A site that combines an exposed strand edge, nonpolar side chains and scattered charges poses a mixed chemical problem. A binder must satisfy backbone groups and cover hydrophobic surface without stranding a charge away from water. The target here, a nucleoside-diphosphate kinase from Digenea, presented such a site to a 64-residue minibinder. All structures and binding outcomes were computed, and none was measured.

Target sequence: MKFNICFVLGGPGAGKGTVCQQIVKEYGFVHLSAGELLRQARDSPGSEFASEIQEHMKNGTIVPAEITCGLLYQAMRKNSENANCTNFLVDGFPRNDENRLCWEKDLGPHTILKNVIVLDCPDDVSFDLLLYH

Starting binder sequence: DSDFLRSIINYGLEGSGYTTIIFYEQKTKKFFSVTFDENGKLVKITAKNERLRKRAERIVKKLQ

Predicted starting complex, target first:
């Protein structure tokens, strides 16, 4: 079985959570926030990744994409098993091409990308930063 | 700087053959979208009014 994925792209602007909540309510997606999953894993006693995540967040360095992909997949499987959910709105990941390549490698066999949502795209040349990265 | 969004579009096309990019305009709380085929060719624009359609057209023009 493959999960249907919608990526949410855009900066950490105001209203991102509100828009995601509206989409989840209207279309029946399960919302997965990469940042929230990382914080939950960071704060889970006995988690084998908790120390590594804590160290990266403390130092302001990037958590390896493989950890984030693993947390996302674990959350998808859990939601599928517990609530028959197969449609996921993923926000906060991918953020760059390295993230996309990791997703394609690790989650590509288990997922189908259906849509991409781009939040608050500006009118000017900075569209190149959002559309053509 | 990478062509990150283009790489996401290409990834989606490999899996489904069509990729729809949905834009959210926060100030007006309106959506509009563009759909590309597996060759990266525009096949559809969905917009409620002419202003949003023109905005979508400007975005598509920059993809070329």
């Amino acid at each position: 079985m493959k999960f249907n994925i919608c990526f949410v792209l855009g900066g950490p602007g105001a209203g991102k959570g509100t828009v995601c909540q509206q989409i989840v309510k209207e279309y029946g997606f399960v919302h997965l926030s990469a940042g929230e999953l990382l914080r939950q894993a960071r704060d889970s006693p006995g988690s084998e990744f908790a120390s590594e995540i804590q160290e990266h967040m403390k130092n302001g360095t990037i958590v390896p994409a493989e950890i984030t992909c693993g947390l996302l997949y674990q959350a998808m499987r859990k939601n599928s098993e517990n609530a028959n959910c197969t449609n996921f709105l993923v926000d906060g990941f991918p953020r760059n091409d390295e993230n996309r390549l990791c997703w394609e490698k690790d989650l590509g066999p288990h997922t189908i990308l259906k849509n991409v949502i781009v939040l608050d795209c500006p009118d000017d040349v900075s569209f190149d930063l959002l559309l053509y990265h | 700087d990478s062509d990150f969004l283009r790489s996401i579009i290409n990834y989606g096309l490999e899996g489904s053959g069509y990729t729809t990019i949905i834009f959210y305009e926060q100030k007006t709380k309106k959506f509009f979208s563009v759909t590309f085929d597996e060759n990266g060719k525009l096949v559809k624009i969905t917009a409620k009014n002419e202003r949003l359609r023109k905005r979508a057209e400007r975005i598509v023009k920059k993809l070329q």

In the starting model, the binder's first strand paired with the target's backbone at Val116, Val118 and Asp120. Its first helix laid Phe4, Ile8 and Tyr11 against the target, and its second helix offered Arg55 and Arg58 to target Asp123. A script chose the substitutions, and each step was built on and compared with the running best. Residues below are the binder's unless assigned to the target.

In the computational screen, Ser7→Tyr/Lys62→Val was predicted to weaken binding. Ser7, in the first helix, had hydrogen-bonded to target Asp97 and Arg100, whereas Lys62, in the second, only grazed the target. The variant could not be placed reliably. An aromatic ring may have crowded the serine's position, but the valine's share could not be separated.

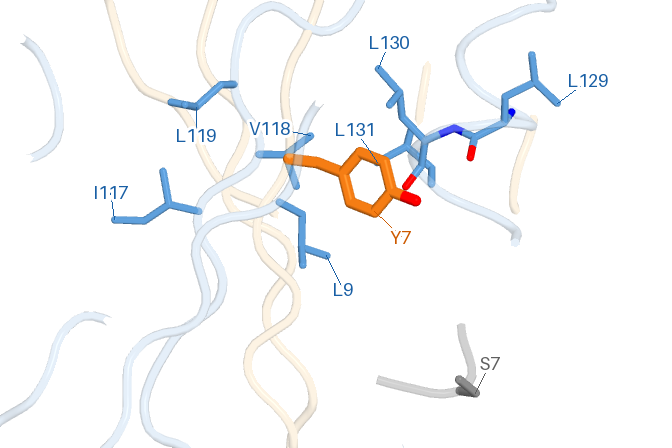
Ser7→Tyr laid onto the earlier pose, with the old side chain gray, the new one orange and target residues, including Leu9, Val118 and Leu129, blue. Dashes in these pictures mark polar contacts in a single prediction; the text follows the consensus of the predictions, so the two can differ.

Arg6→Phe/Arg55→Trp appeared to disfavor predicted binding. Arg6, in the first helix, had merely brushed target His133, but Arg55 had formed a salt bridge with target Asp123 and a hydrogen bond to the backbone of target Cys121. No dependable pose emerged. Tryptophan cannot supply the positive charge, which offered one possible explanation.

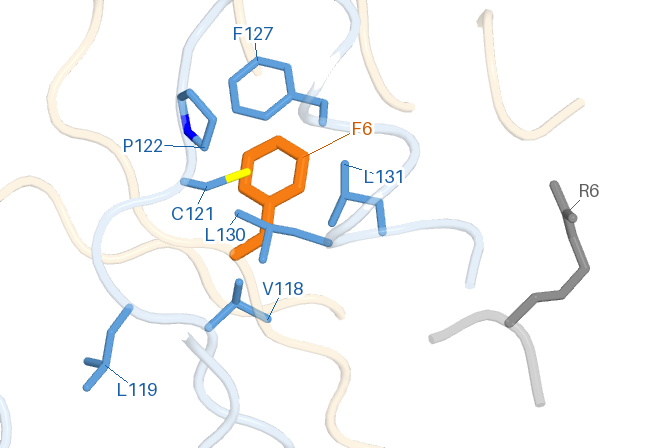
Arg6→Phe superimposed on the earlier pose, near target Val118, Cys121 and Phe127.

With Ser16→Ile/Gln64→Ile in place, the modelled binder plausibly bound about as well as before. Ile16, in the first helix, rested against target Ile112 and Lys114, where serine had only skimmed target Leu113. The terminal residue made no lasting contact in either form. The added packing brought no evident gain.

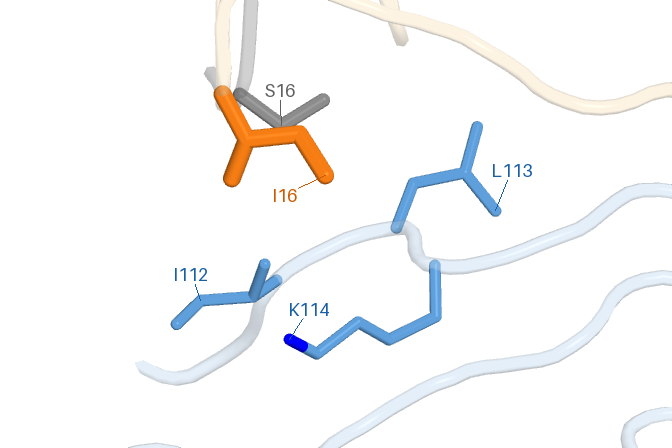
Ser16→Ile beside target Ile112, Leu113 and Lys114.

The next step, Asp3→Glu/Arg55→Lys, was predicted to leave binding essentially unchanged. Glu3 lost the aspartate's contact with target Tyr132. Lys55 preserved the salt bridge to target Asp123 and the hydrogen bond to target Cys121, suggesting that either long cation could serve.

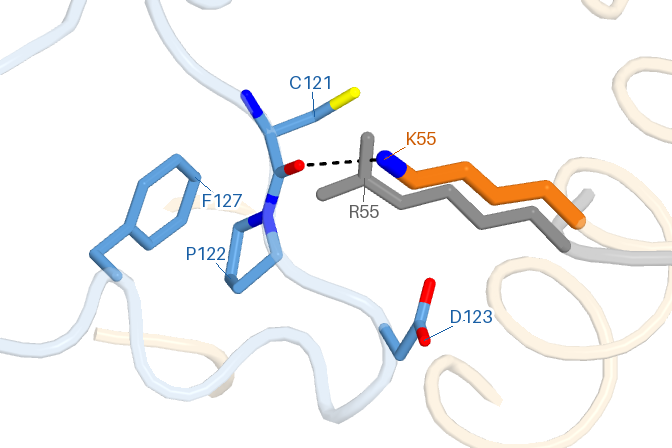
Arg55→Lys with target Cys121, Pro122 and Asp123.

Taken on its own, Ile8→Leu appeared to favor binding in the model. Leucine retained the contacts with target Phe7, Arg100 and Val116 and also reached target Leu9, while nearby Leu5 settled against target Val118. Moving the branch one carbon farther from the backbone probably suited this largely nonpolar hollow, and leucine also favors helices. The variant became the running best.

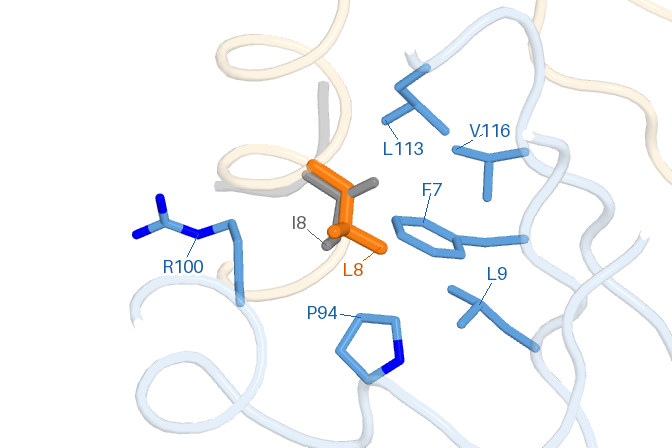
Ile8→Leu among target Phe7, Leu9, Pro94, Arg100 and Val116.

Carrying Gly12→Leu/Ile21→Leu, the binder was expected to bind less well. Gly12, in the first helix, had lain just within reach of target Leu113, and Ile21, in the pairing strand, had packed against target Val116. The new pose was uncertain. Either added bulk at the glycine or loss of a strand-favoring, β-branched residue could have been responsible.

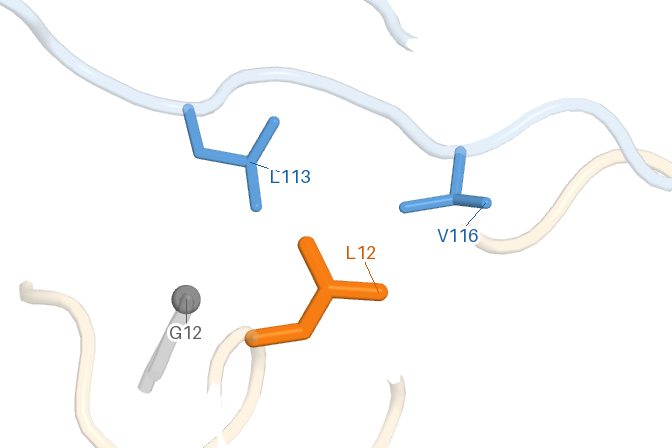
Gly12→Leu near target Leu113 and Val116.

The screen predicted that Thr20→Met would weaken binding. Backbone pairing with target Val116 survived, and Phe23 gained contact with target Phe127, but Ser7 lost its hydrogen bond to target Arg100. These shifts did not clearly explain the decline; threonine's preference for strands may have mattered.

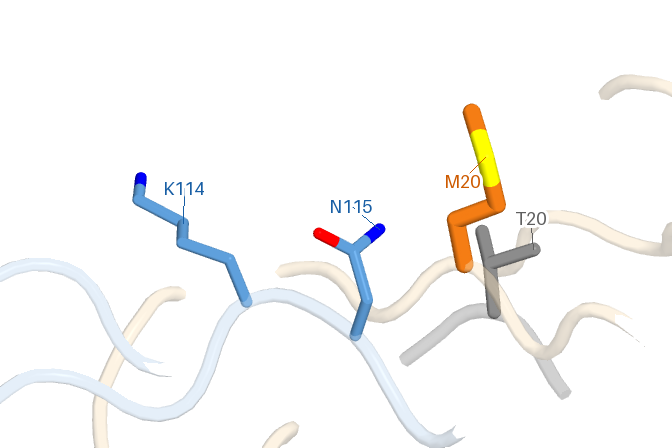
Thr20→Met alongside target Lys114 and Asn115.

Phe4→Asn/Tyr11→Asn appeared neutral for predicted binding. Phe4 had covered the target's Pro94–Asp97 stretch, and Tyr11 had packed against target Trp103, Glu104 and Leu113, hydrogen-bonding to the tryptophan. Neither asparagine kept a steady contact. The binder shifted, however, bringing Arg6 into a salt bridge with target Glu26 and Ile9 against target Ile23. The tie thus involved a different pose and did not show that the rings were dispensable in the original one.

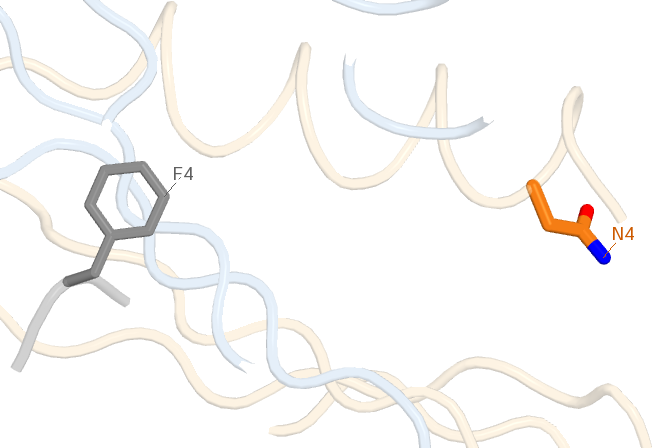
Phe4→Asn, with the old binder laid onto the new pose and no target residue close enough to draw.

With Phe4→Ser/Ile22→Val, the modelled binder plausibly bound worse. Ser4 abandoned the phenylalanine's contacts, and Val22, one carbon shorter than isoleucine, kept its backbone pairing but no longer packed against target Ile117. The pose again moved toward target Glu26, and the new contacts apparently failed to offset these losses.

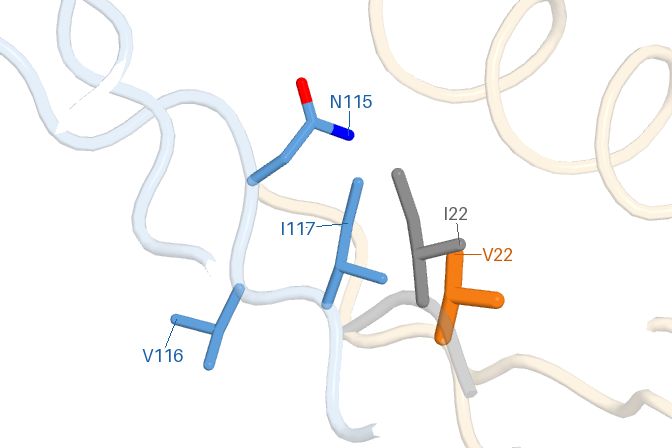
Ile22→Val opposite target Asn115, Val116 and Ile117.

Ile22→Val/Tyr24→Leu was predicted to weaken binding severely, and yielded no trustworthy pose. Tyr24 had packed against target Val19 and Leu119 while its backbone paired with target Val118 and Asp120. Shrinking two side chains on the same face of the strand probably removed much of the packing that supported this pairing.

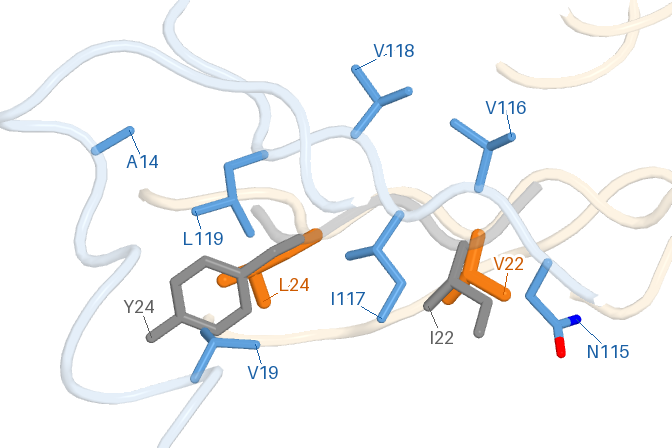
Ile22→Val/Tyr24→Leu with target Ala14, Val19, Ile117 and Leu119.

By itself, Leu5→Lys appeared to disfavor binding in the calculation. Leu5 had rested on target Val118, and the lysine variant could not be positioned with confidence. The likely cost was that of bringing a charge against a nonpolar surface.

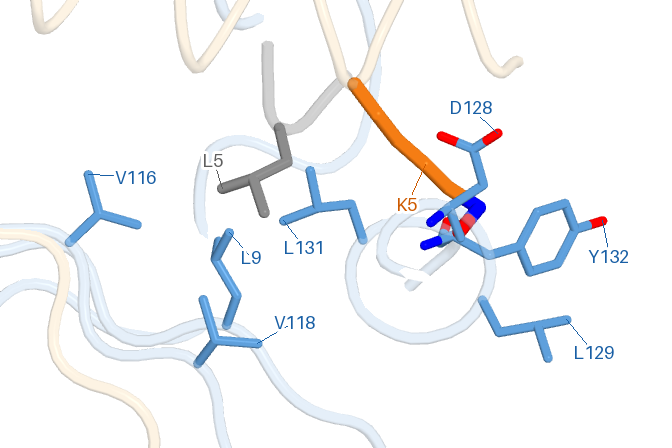
Leu5→Lys near target Leu9, Val116 and Val118.

Given Arg58→Lys/Leu63→Asn, the binder was expected to bind much as before. Lys58 lost the salt bridge to target Asp123, while Asn63, replacing a leucine without steady contacts, hydrogen-bonded to the target backbone at Val125 and Phe127. The pose shifted and Phe4 left the target's Pro94 loop, so gains and losses may have cancelled.

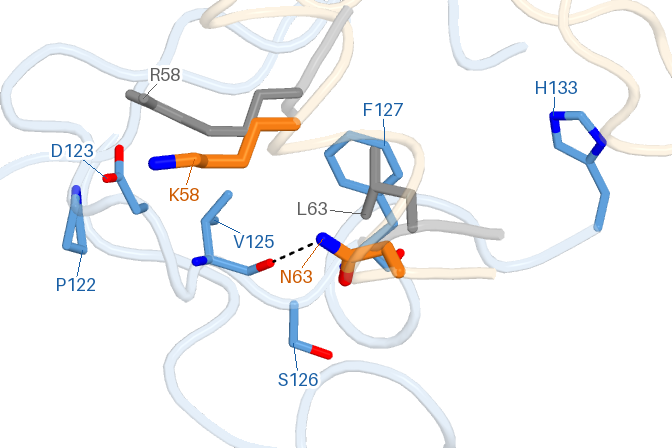
Arg58→Lys/Leu63→Asn with target Asp123, Val125, Ser126 and Phe127.

In the screen, Leu5→Ile/Arg58→Pro was predicted to reduce binding. Ile5 only grazed target Leu9 and Val118, Pro58 gave up the salt bridge, and in the shifted pose Arg55 lost its hydrogen bond to target Cys121. Proline lacks an amide hydrogen and may have distorted the second helix, although the looser packing at position 5 could also have contributed.

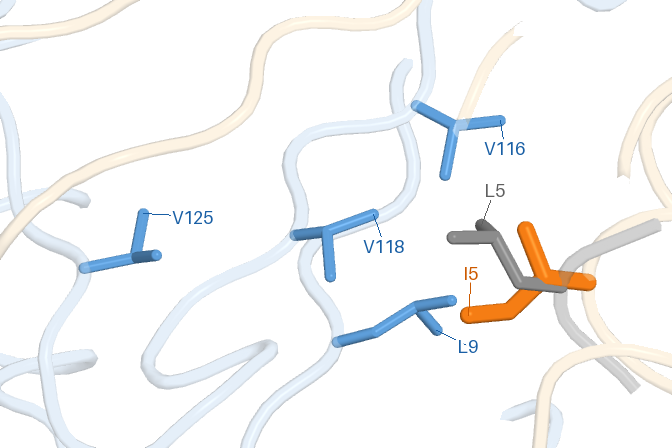
Leu5→Ile beside target Leu9, Val118 and Val125.

Ile21→Leu/Arg55→Ser appeared unfavorable for predicted binding. Leu21 still packed against target Val116, but the short, neutral Ser55 lost the salt bridge to target Asp123 and the hydrogen bonds to the backbone of target Cys121 and Pro122. Together with the lysine and tryptophan variants, this pointed to a need for a long cation, although position 55 was never altered alone.

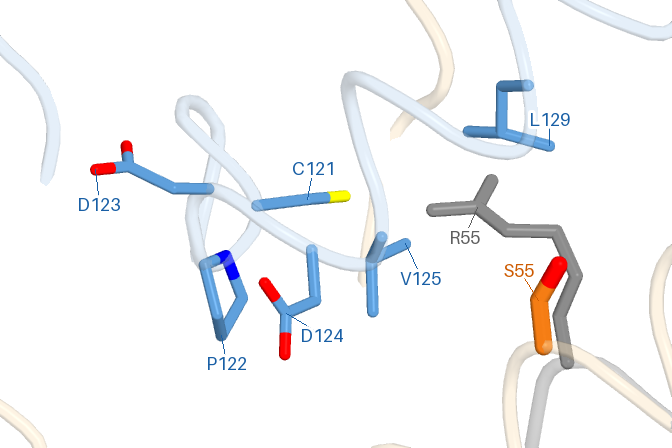
Arg55→Ser facing the target loop from Cys121 to Val125.

With Asp1→Ser/Ser7→Gly in place, the modelled binder plausibly bound better. Ser1 lightly touched the target's Val125–Asp128 stretch, and Gly7 surrendered the hydrogen bonds to target Asp97 and Arg100. The contacts alone did not explain the gain. Removing a negative charge near target Asp128 may have helped, as may freeing space at position 7, where tyrosine had accompanied a decline. Both substitutions entered the running best.

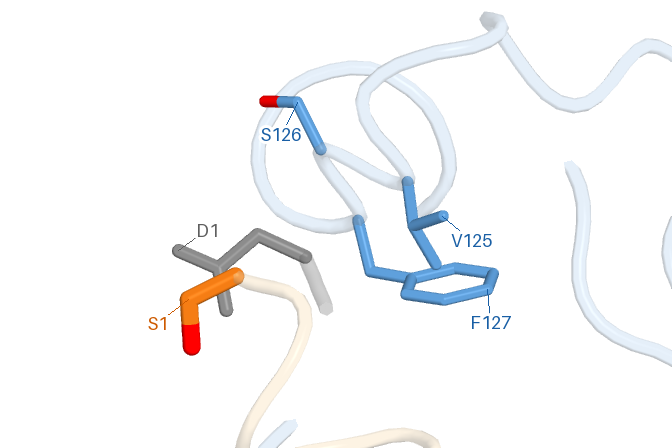
Asp1→Ser near target Val125, Ser126 and Phe127.

Gly12→Leu/Glu25→Arg was predicted to weaken binding. Arg25, in the pairing strand, formed a salt bridge with target Asp123 and a hydrogen bond to the backbone of target Cys121, while Leu12 found no stable partner. The pose shifted, separating Phe4, Leu5 and Leu8 from target Leu9, Val118 and Val116, respectively. Leucine at position 12 had now accompanied two declines, suggesting that its bulk displaced the first helix.

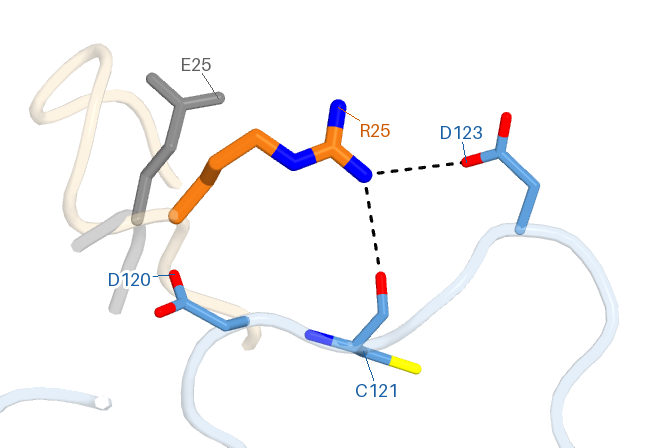
Glu25→Arg with target Asp120, Cys121 and Asp123.

Taken together, Gly15→Gln/Lys62→Ala appeared to favor predicted binding by a large margin. Where glycine had made no steady contact, Gln15 hydrogen-bonded to the target backbone at Thr111 and Leu113 and packed against target Ile112. Ala62 retained the lysine's contact with target Asp124 but not Val125; Leu63 now met that valine, and Ile59 met target Asp123. Tyr11 lost its hydrogen bond to target Trp103. The glutamine probably anchored the end of the first helix, and the small alanine may have let the second sit closer, but neither was tested alone. Both were carried forward.

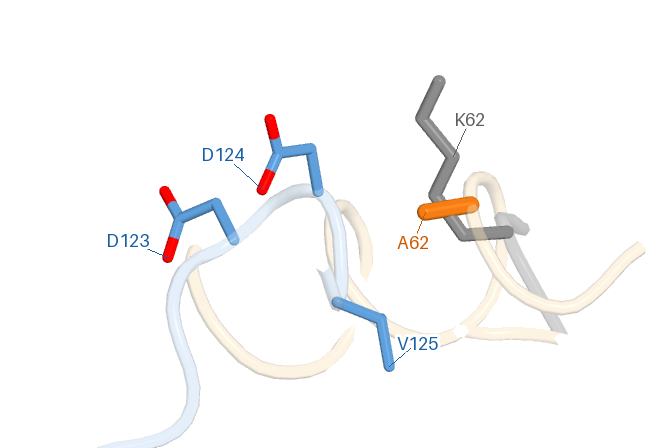
Lys62→Ala beside target Asp123, Asp124 and Val125.

With Ser2→Asp/Ser16→Thr, the binder was expected to bind worse. Asp2 still touched target Val125 but lost the backbone hydrogen bond to it, while Thr16, like serine, only skimmed target Ile112 and Leu113. The lost bond and the added charge near an acidic target loop made position 2 the likelier cause.

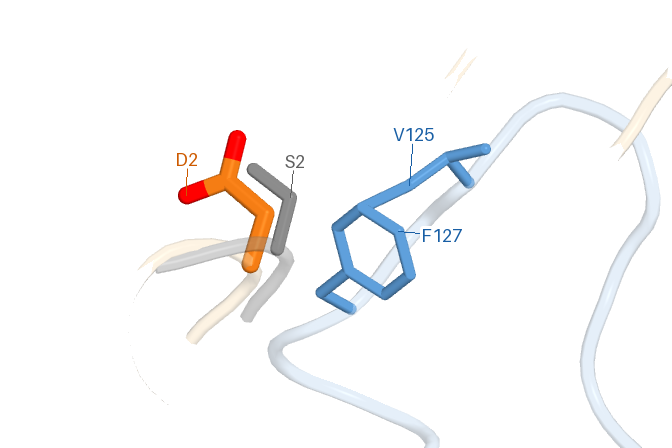
Ser2→Asp next to target Val125 and Phe127.

The best design overall therefore carried Asp1→Ser/Ser7→Gly/Ile8→Leu/Gly15→Gln/Lys62→Ala. Its interface was modelled with confidence, and it was predicted to bind far better than the starting design.

Final binder sequence: SSDFLRGLINYGLEQSGYTTIIFYEQKTKKFFSVTFDENGKLVKITAKNERLRKRAERIVKALQ

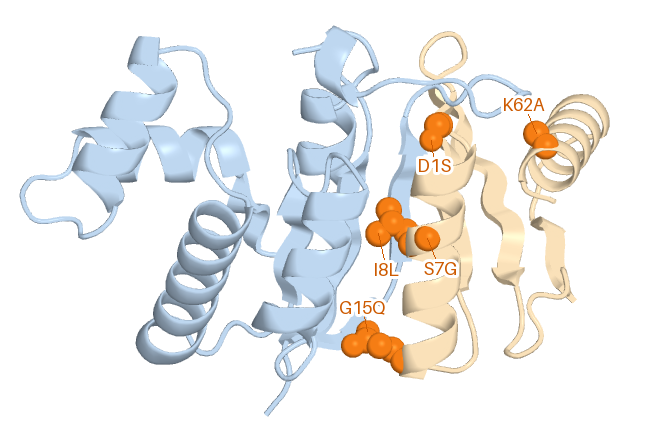
The final complex, with the target pale blue, the binder pale orange and side chains differing from the start shown as orange spheres.

For this target, the predictions favored a binder strand paired with target Val116, Val118 and Asp120, retaining Thr20, Ile21, Ile22 and Tyr24, the last two providing nonpolar cover for target Ile117, Val19 and Leu119. On the first helix, they favored leucine at positions 5 and 8 against the target's hydrophobic strands, with the rings of Phe4 and Tyr11 flanking them in this pose. Evidence from paired substitutions further supported glutamine at 15 to reach the target backbone, small residues at 7, 12 and 62, and a long cation at 55 for target Asp123, with Arg58 alongside. They argued against a charge at position 5 and, less directly, against acidic residues at the amino terminus, proline in the second helix and smaller side chains at 22 and 24.